# Side-chain substitutions in a minibinder against calpastatin

Target, calpastatin: MTDDPWNLHRFVEAQEPVIDDVKAELRAGRKRTHWLWYVFPQMEGLGRSQMAQRYAISSQEEAAAYLAHPTLGPRLRECTAIVNAVEGRSANEIFGSPDDLKFRSSMTLFDAVADDSTPFGTALERYYDGEPDPKTLERLGES

Starting binder, 63 residues: MISSESRFDILDQLSALEHRIDMFRRAAEEVGSGEGLRKLEQAAENVIRASRGLLRAIREAQQ

The site on the target combines helical residues (Trp37, Tyr38, Gln50 to Ala52, Leu101, Lys102 and Lys135) with loop residues (His34, Leu46 to Ser49, Ser97 and Pro98). The binder meets it mainly through its first helix, with the second helix reaching the target's Arg48.

All structures here are predicted, and every verdict on binding is computed from them rather than measured. Each round alters the best design so far, called the reference, and is judged against it. The starting binder is the first reference.

## The first helix, facing the target's Trp37 and Pro98

Problem 1. Would the binder be expected to bind better or worse after D12Y/R26N?

Solution. Far worse, by prediction, so the reference stays. The binder's Asp12 hydrogen-bonds to the target's Trp37 and Ser49 and forms a salt bridge with Lys102. Arg26, farther along the same helix, only grazes the target's Pro17, Val18 and Asp21. The variant cannot be placed reliably, so its contacts are unknown. A bulky, neutral tyrosine plausibly disrupts the aspartate's polar network, but this round cannot separate the two substitutions.

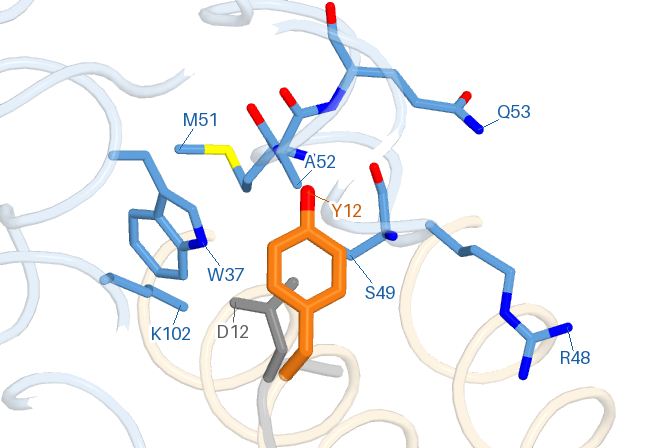
D12Y laid onto the reference pose near the target's Trp37, Ser49 and Lys102, with the old side chain gray, the new one orange and target residues blue. Throughout, dashed lines are the polar contacts of just the one model drawn; only those that persist from model to model count as bonds in the text.

Problem 2. Classify the predicted effect of L11F on affinity: enhancing, neutral or detrimental?

Solution. Neutral in the prediction, and Leu11 is retained. Leucine and phenylalanine at this first-helix position both rest against the target's Pro98. Either offers the proline ring a nonpolar surface, and the larger aromatic group finds no new partner.

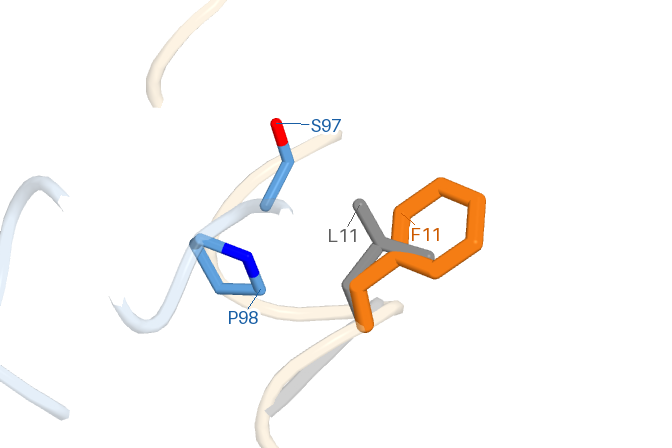
L11F beside the target's Ser97 and Pro98.

Problem 3. Would the D12Q variant be expected to bind less well than the reference?

Solution. Yes, much weaker binding is predicted, and the variant is set aside. Here the binder's Asp12 changes alone, and that is enough to leave no trustworthy bound arrangement. Glutamine can hydrogen-bond, but it is longer and uncharged. It cannot form the salt bridge to the target's Lys102, and it probably fits poorly between Trp37 and Ser49.

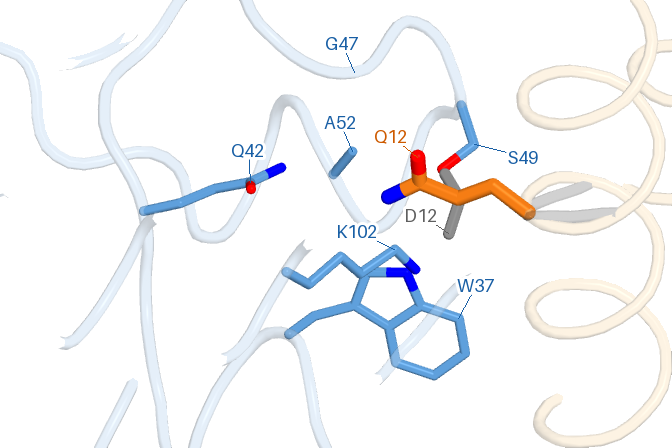
D12Q laid onto the reference pose, with the target's Trp37, Ser49 and Lys102.

Problem 4. Statement: D9N/S15R would impair recognition of the target. True?

Solution. True, recognition is predicted to suffer, and neither substitution is kept. On the first helix, Asp9 forms a salt bridge with the target's Arg48, while Ser15 lies against the target's His34 and Trp37. The variant's placement is uncertain. Asparagine removes a negative charge, and arginine may crowd the aromatic rings, so either change or both could be responsible.

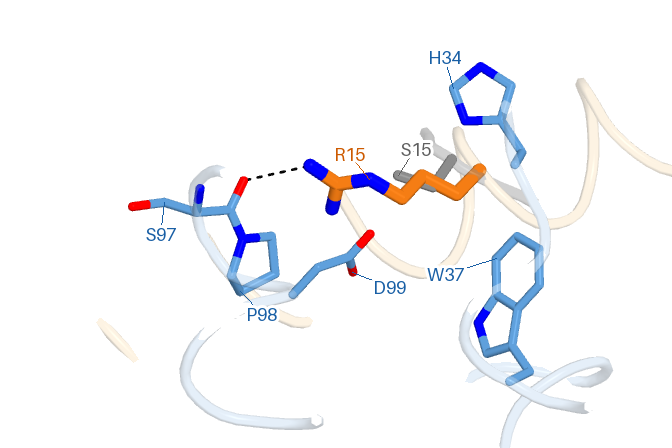
S15R with the target's His34, Trp37 and Ser97 to Asp99.

Problem 5. Suppose someone swaps in H19Y. Is that an upgrade for binding?

Solution. Yes, a predicted upgrade, and this variant becomes the reference. His19, on the first helix, sits against the target's His34, Trp37 and Met51 and hydrogen-bonds to Tyr38. Tyr19 keeps the packing partners but loses that hydrogen bond. A reasonable inference is that the larger ring covers this patch of aromatic and methionine side chains well enough to outweigh the loss.

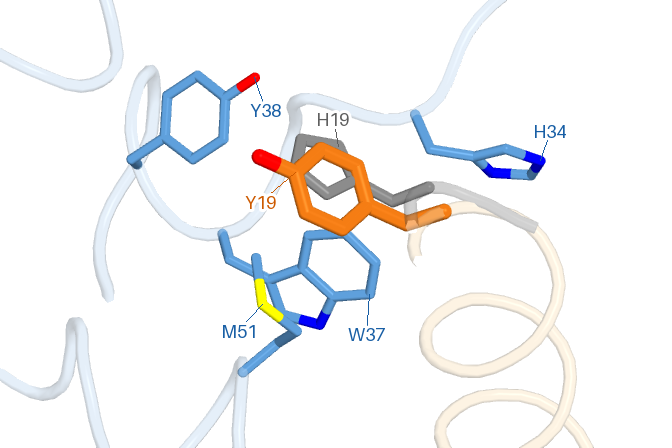
H19Y among the target's His34, Trp37, Tyr38 and Met51.

## Around the target's Ser49 to Met51 and the Pro98 loop

Problem 6. Is R20I likely to make the binder stickier toward the target?

Solution. No, it is predicted to be far less sticky, so the reference is unchanged. Arg20, on the first helix, only brushes the target's Met51, yet the isoleucine variant has no dependable docking position. So faint a contact does not explain so large a loss. A branched, nonpolar side chain may be a poor match for this spot.

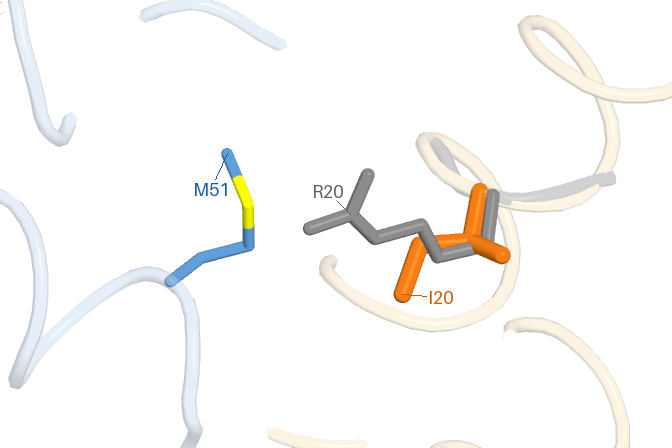
R20I laid onto the reference pose beside the target's Met51.

Problem 7. Would predicted binding be better or worse after L11N?

Solution. Neither; it is expected to be similar, and Leu11 stays. In the current reference, the binder's Leu11 touches the target's Ser97 and Pro98, whereas Asn11 touches only Pro98. Since a small amide and a large aromatic ring both do about as well as leucine, the position appears undemanding.

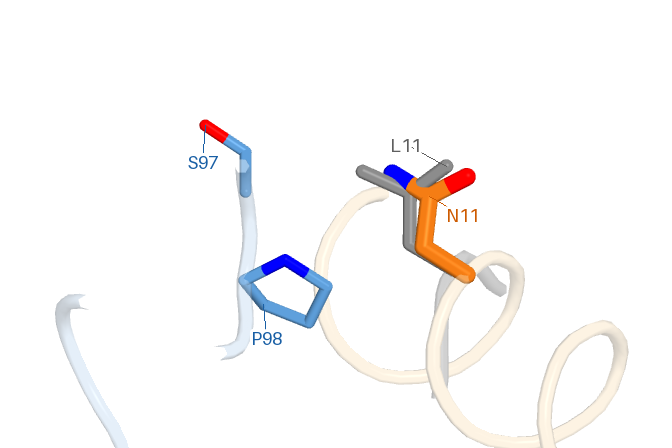
L11N next to the target's Ser97 and Pro98.

Problem 8. Is the modelled effect of D12I/Q13W on affinity enhancing, neutral or detrimental?

Solution. Strongly detrimental, as computed, and the pair is dropped. The reference's Asp12 bonds to the target's Trp37, Lys102 and Ser49, including the serine's backbone, and the binder's Gln13 leans on that same serine. No reliable complex emerges for the variant. Isoleucine's side chain can make none of these polar bonds, which fits the result for D12Q, although the bulk of tryptophan may also contribute.

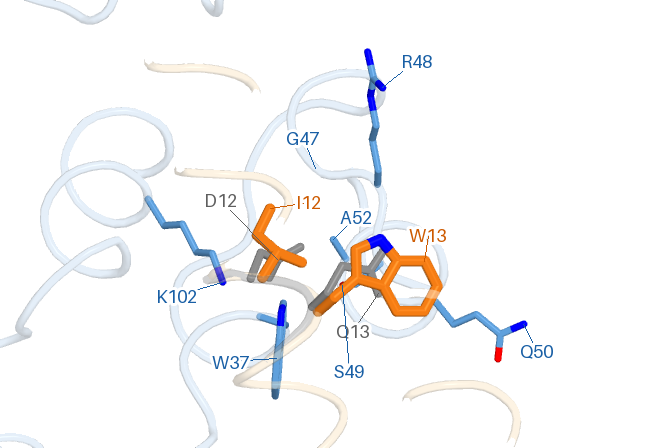
D12I/Q13W laid onto the reference pose, with the target's Trp37, Arg48, Ser49 and Lys102.

Problem 9. Is weaker binding expected from the Q13N variant than from the reference?

Solution. No; better binding is predicted, and Q13N joins H19Y in the reference. The binder's Asn13 rests on the target's Ser49 as glutamine does, with the same amide on a shorter arm. The contacts change elsewhere. The binder's Arg20 gains a hydrogen bond to the target's Gln50, while the binder's Arg49 stops packing against that residue. The binder's Arg56 also comes near the target's like-charged Arg48. The shorter side chain may let the helices settle more favorably, but these mixed changes do not establish a cause.

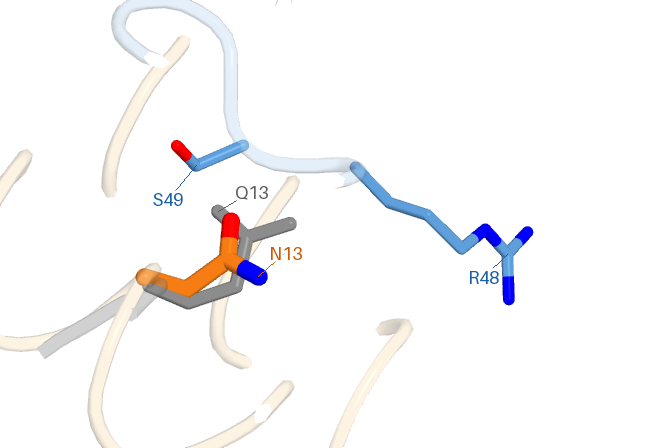
Q13N beside the target's Arg48 and Ser49.

Problem 10. Statement: R20Q/R49D would impair recognition of the target. True?

Solution. Not true; recognition is predicted to improve, and both substitutions enter the reference. Like Arg20, the binder's Gln20 lies against the target's Gln50 and hydrogen-bonds to it. Position 49, on the binder's second helix, only skims Gln50 before and after. The contacts therefore do not explain the gain, and neither substitution can be credited alone. Together they make the binder more negative, which may suit a site bearing arginine and lysines. Glutamine also preserves a hydrogen-bonding ability that isoleucine lacks at position 20.

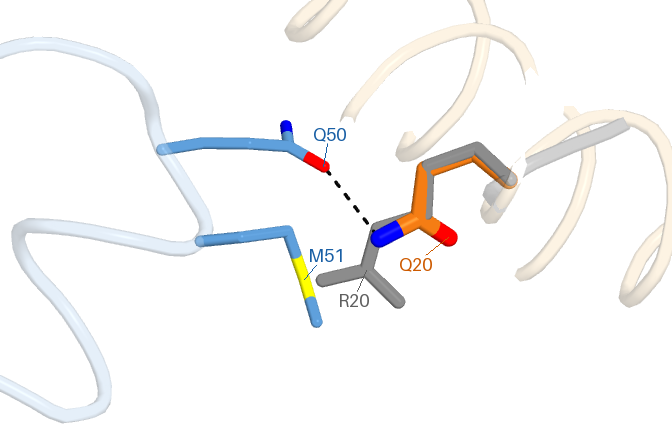
R20Q with the target's Gln50 and Met51.

## Around the target's Lys102, Arg48 and Lys135

Problem 11. Suppose F8D is swapped in. Would that be an upgrade?

Solution. No, the prediction is more of a wash, and Phe8 remains. This first-helix ring lies across the target's Pro98, Leu101 and Lys102, while Asp8 reaches only Pro98. The binder's Asp12 also loses its bond to the target's Ser49 backbone and sits near the target's negative Asp99, while the binder's Ser15 gains contact with the target's His34. The ring looks well engaged, yet it appears replaceable.

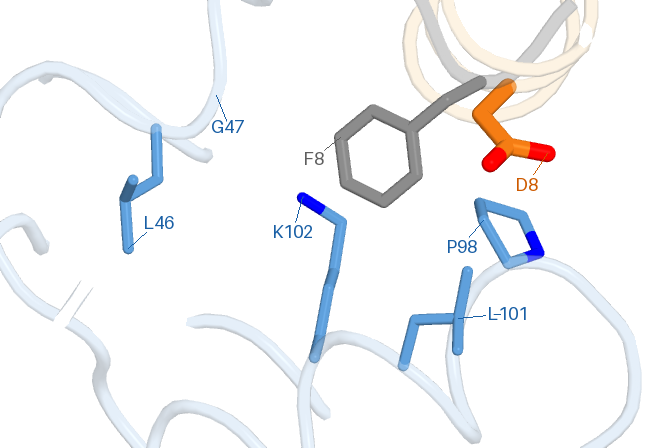
F8D near the target's Pro98, Leu101 and Lys102.

Problem 12. Is D12T likely to make the binder stickier?

Solution. No, it is expected to be much less sticky, and Asp12 is kept. The variant finds no convincing position on the target. Threonine is small and polar, but it is neutral and branches close to the backbone. Its hydroxyl presumably cannot replace a carboxylate that links the target's Trp37, Ser49 and Lys102 at once.

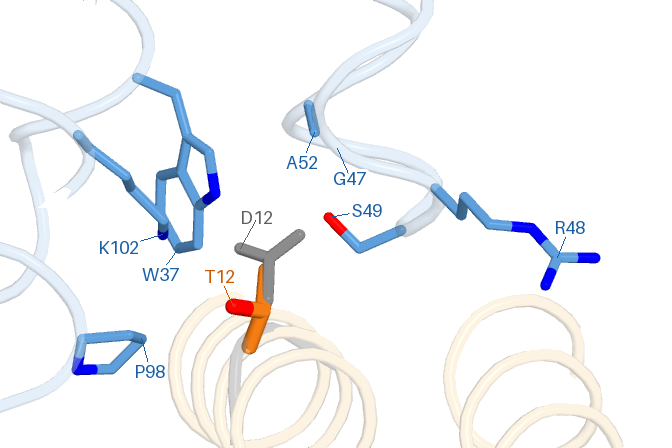
D12T laid onto the reference pose among the target's Trp37, Ser49 and Lys102.

Problem 13. Would the binder be expected to hold the target better or worse after D9R?

Solution. Far worse, as modelled, so the reference stands. The binder's Asp9 forms a salt bridge with the target's Arg48. Arg9 still touches that residue but sets one positive charge beside another. The binder's Arg56 is no longer close to Arg48, though any relief seems too small to offset turning an attraction into a repulsion.

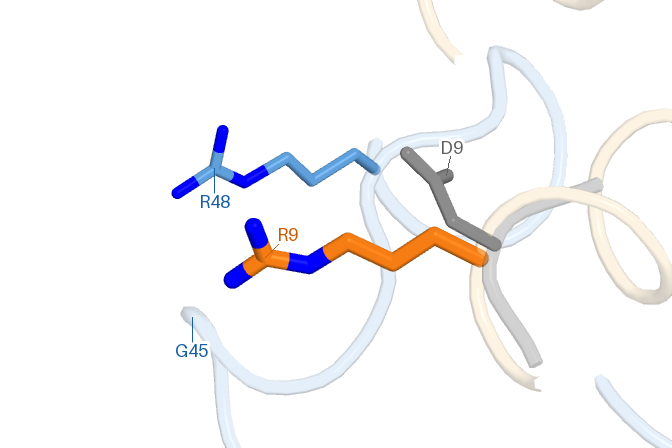
D9R with the target's Gly45 and Arg48.

Problem 14. How should E5D be classified for predicted affinity: enhancing, neutral or detrimental?

Solution. Neutral, by computation, and Glu5 stays. Near the start of the first helix, either acid forms a salt bridge with the target's Lys135. The flexible lysine can probably accommodate the shorter reach. Because both residues are negative, this round does not test whether the charge is needed.

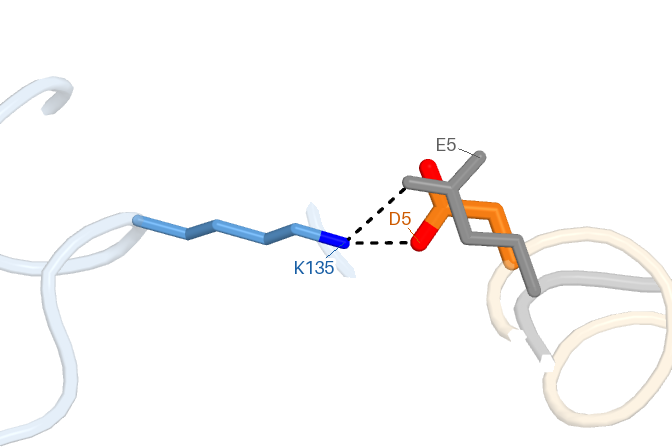
E5D opposite the target's Lys135.

Problem 15. Would the D12V variant be expected to bind less well than the reference?

Solution. Yes, far weaker binding is predicted, and the substitution is not adopted. Its bound geometry is unresolved. Valine is close to aspartate in size, but its side chain offers no hydrogen bonds to the target's Trp37 or Ser49 and no charge for Lys102. Compactness alone seems insufficient at binder position 12.

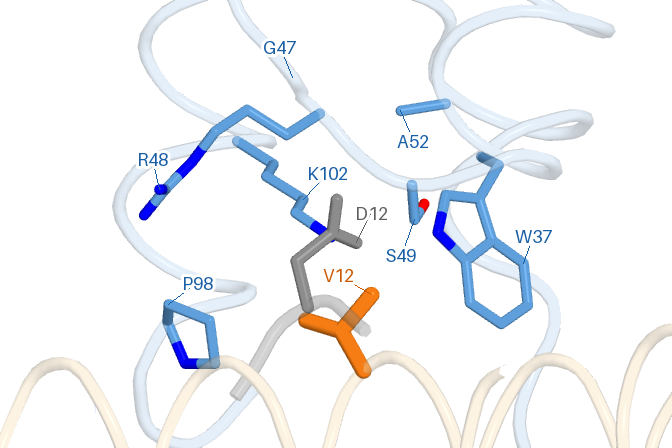
D12V laid onto the reference pose beside the target's Trp37, Ser49 and Lys102.

Problem 16. Statement: E60R would impair recognition of the target. True?

Solution. True, poorer recognition is predicted, and Glu60 is retained. From the second helix, Glu60 forms a salt bridge with the target's Arg48, whereas Arg60 presses a like charge against it. The bridge from the binder's Asp9 to Arg48 also disappears, as does the close approach of the binder's Arg56. This suggests that reversing one charge disturbs the whole cluster.

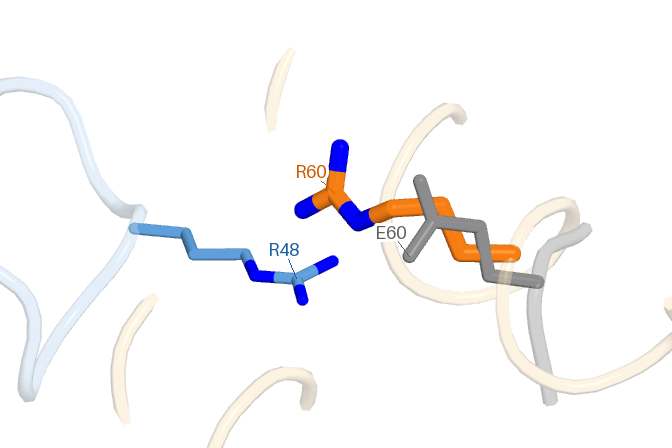
E60R beside the target's Arg48.

## The whole interface

The best design carries Q13N/H19Y/R20Q/R49D. It is predicted to bind far better than the start, and its interface is modelled with confidence.

Final binder: MISSESRFDILDNLSALEYQIDMFRRAAEEVGSGEGLRKLEQAAENVIDASRGLLRAIREAQQ

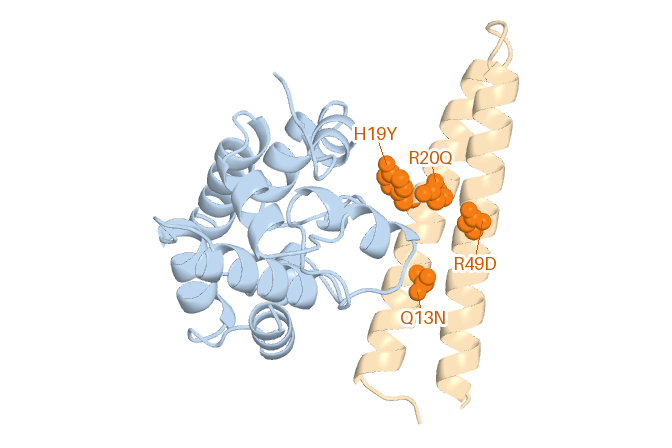
The final complex, with the target pale blue, the binder pale orange and the side chains that differ from the start as orange spheres.

Above all, the predictions favor aspartate at binder position 12, where a short, negative side chain joins the target's Trp37, Ser49 and Lys102. They also favor acids at positions 9 and 60, facing the target's Arg48.

Tyrosine is preferred to histidine at position 19, where it packs in the final design against the target's His34, Trp37, Tyr38 and Met51. The short amide of Asn13 suits the target's Ser49. Position 20 appears to want a polar partner for the target's Gln50, with glutamine favored in combination with the binder's Asp49.

Positions 8 and 11 tolerate the replacements tried, and position 5 accepts either acid. The changes to avoid, on these predictions, are replacing Asp12, putting isoleucine at position 20, combining D9N with S15R, and placing a positive charge at position 9 or 60.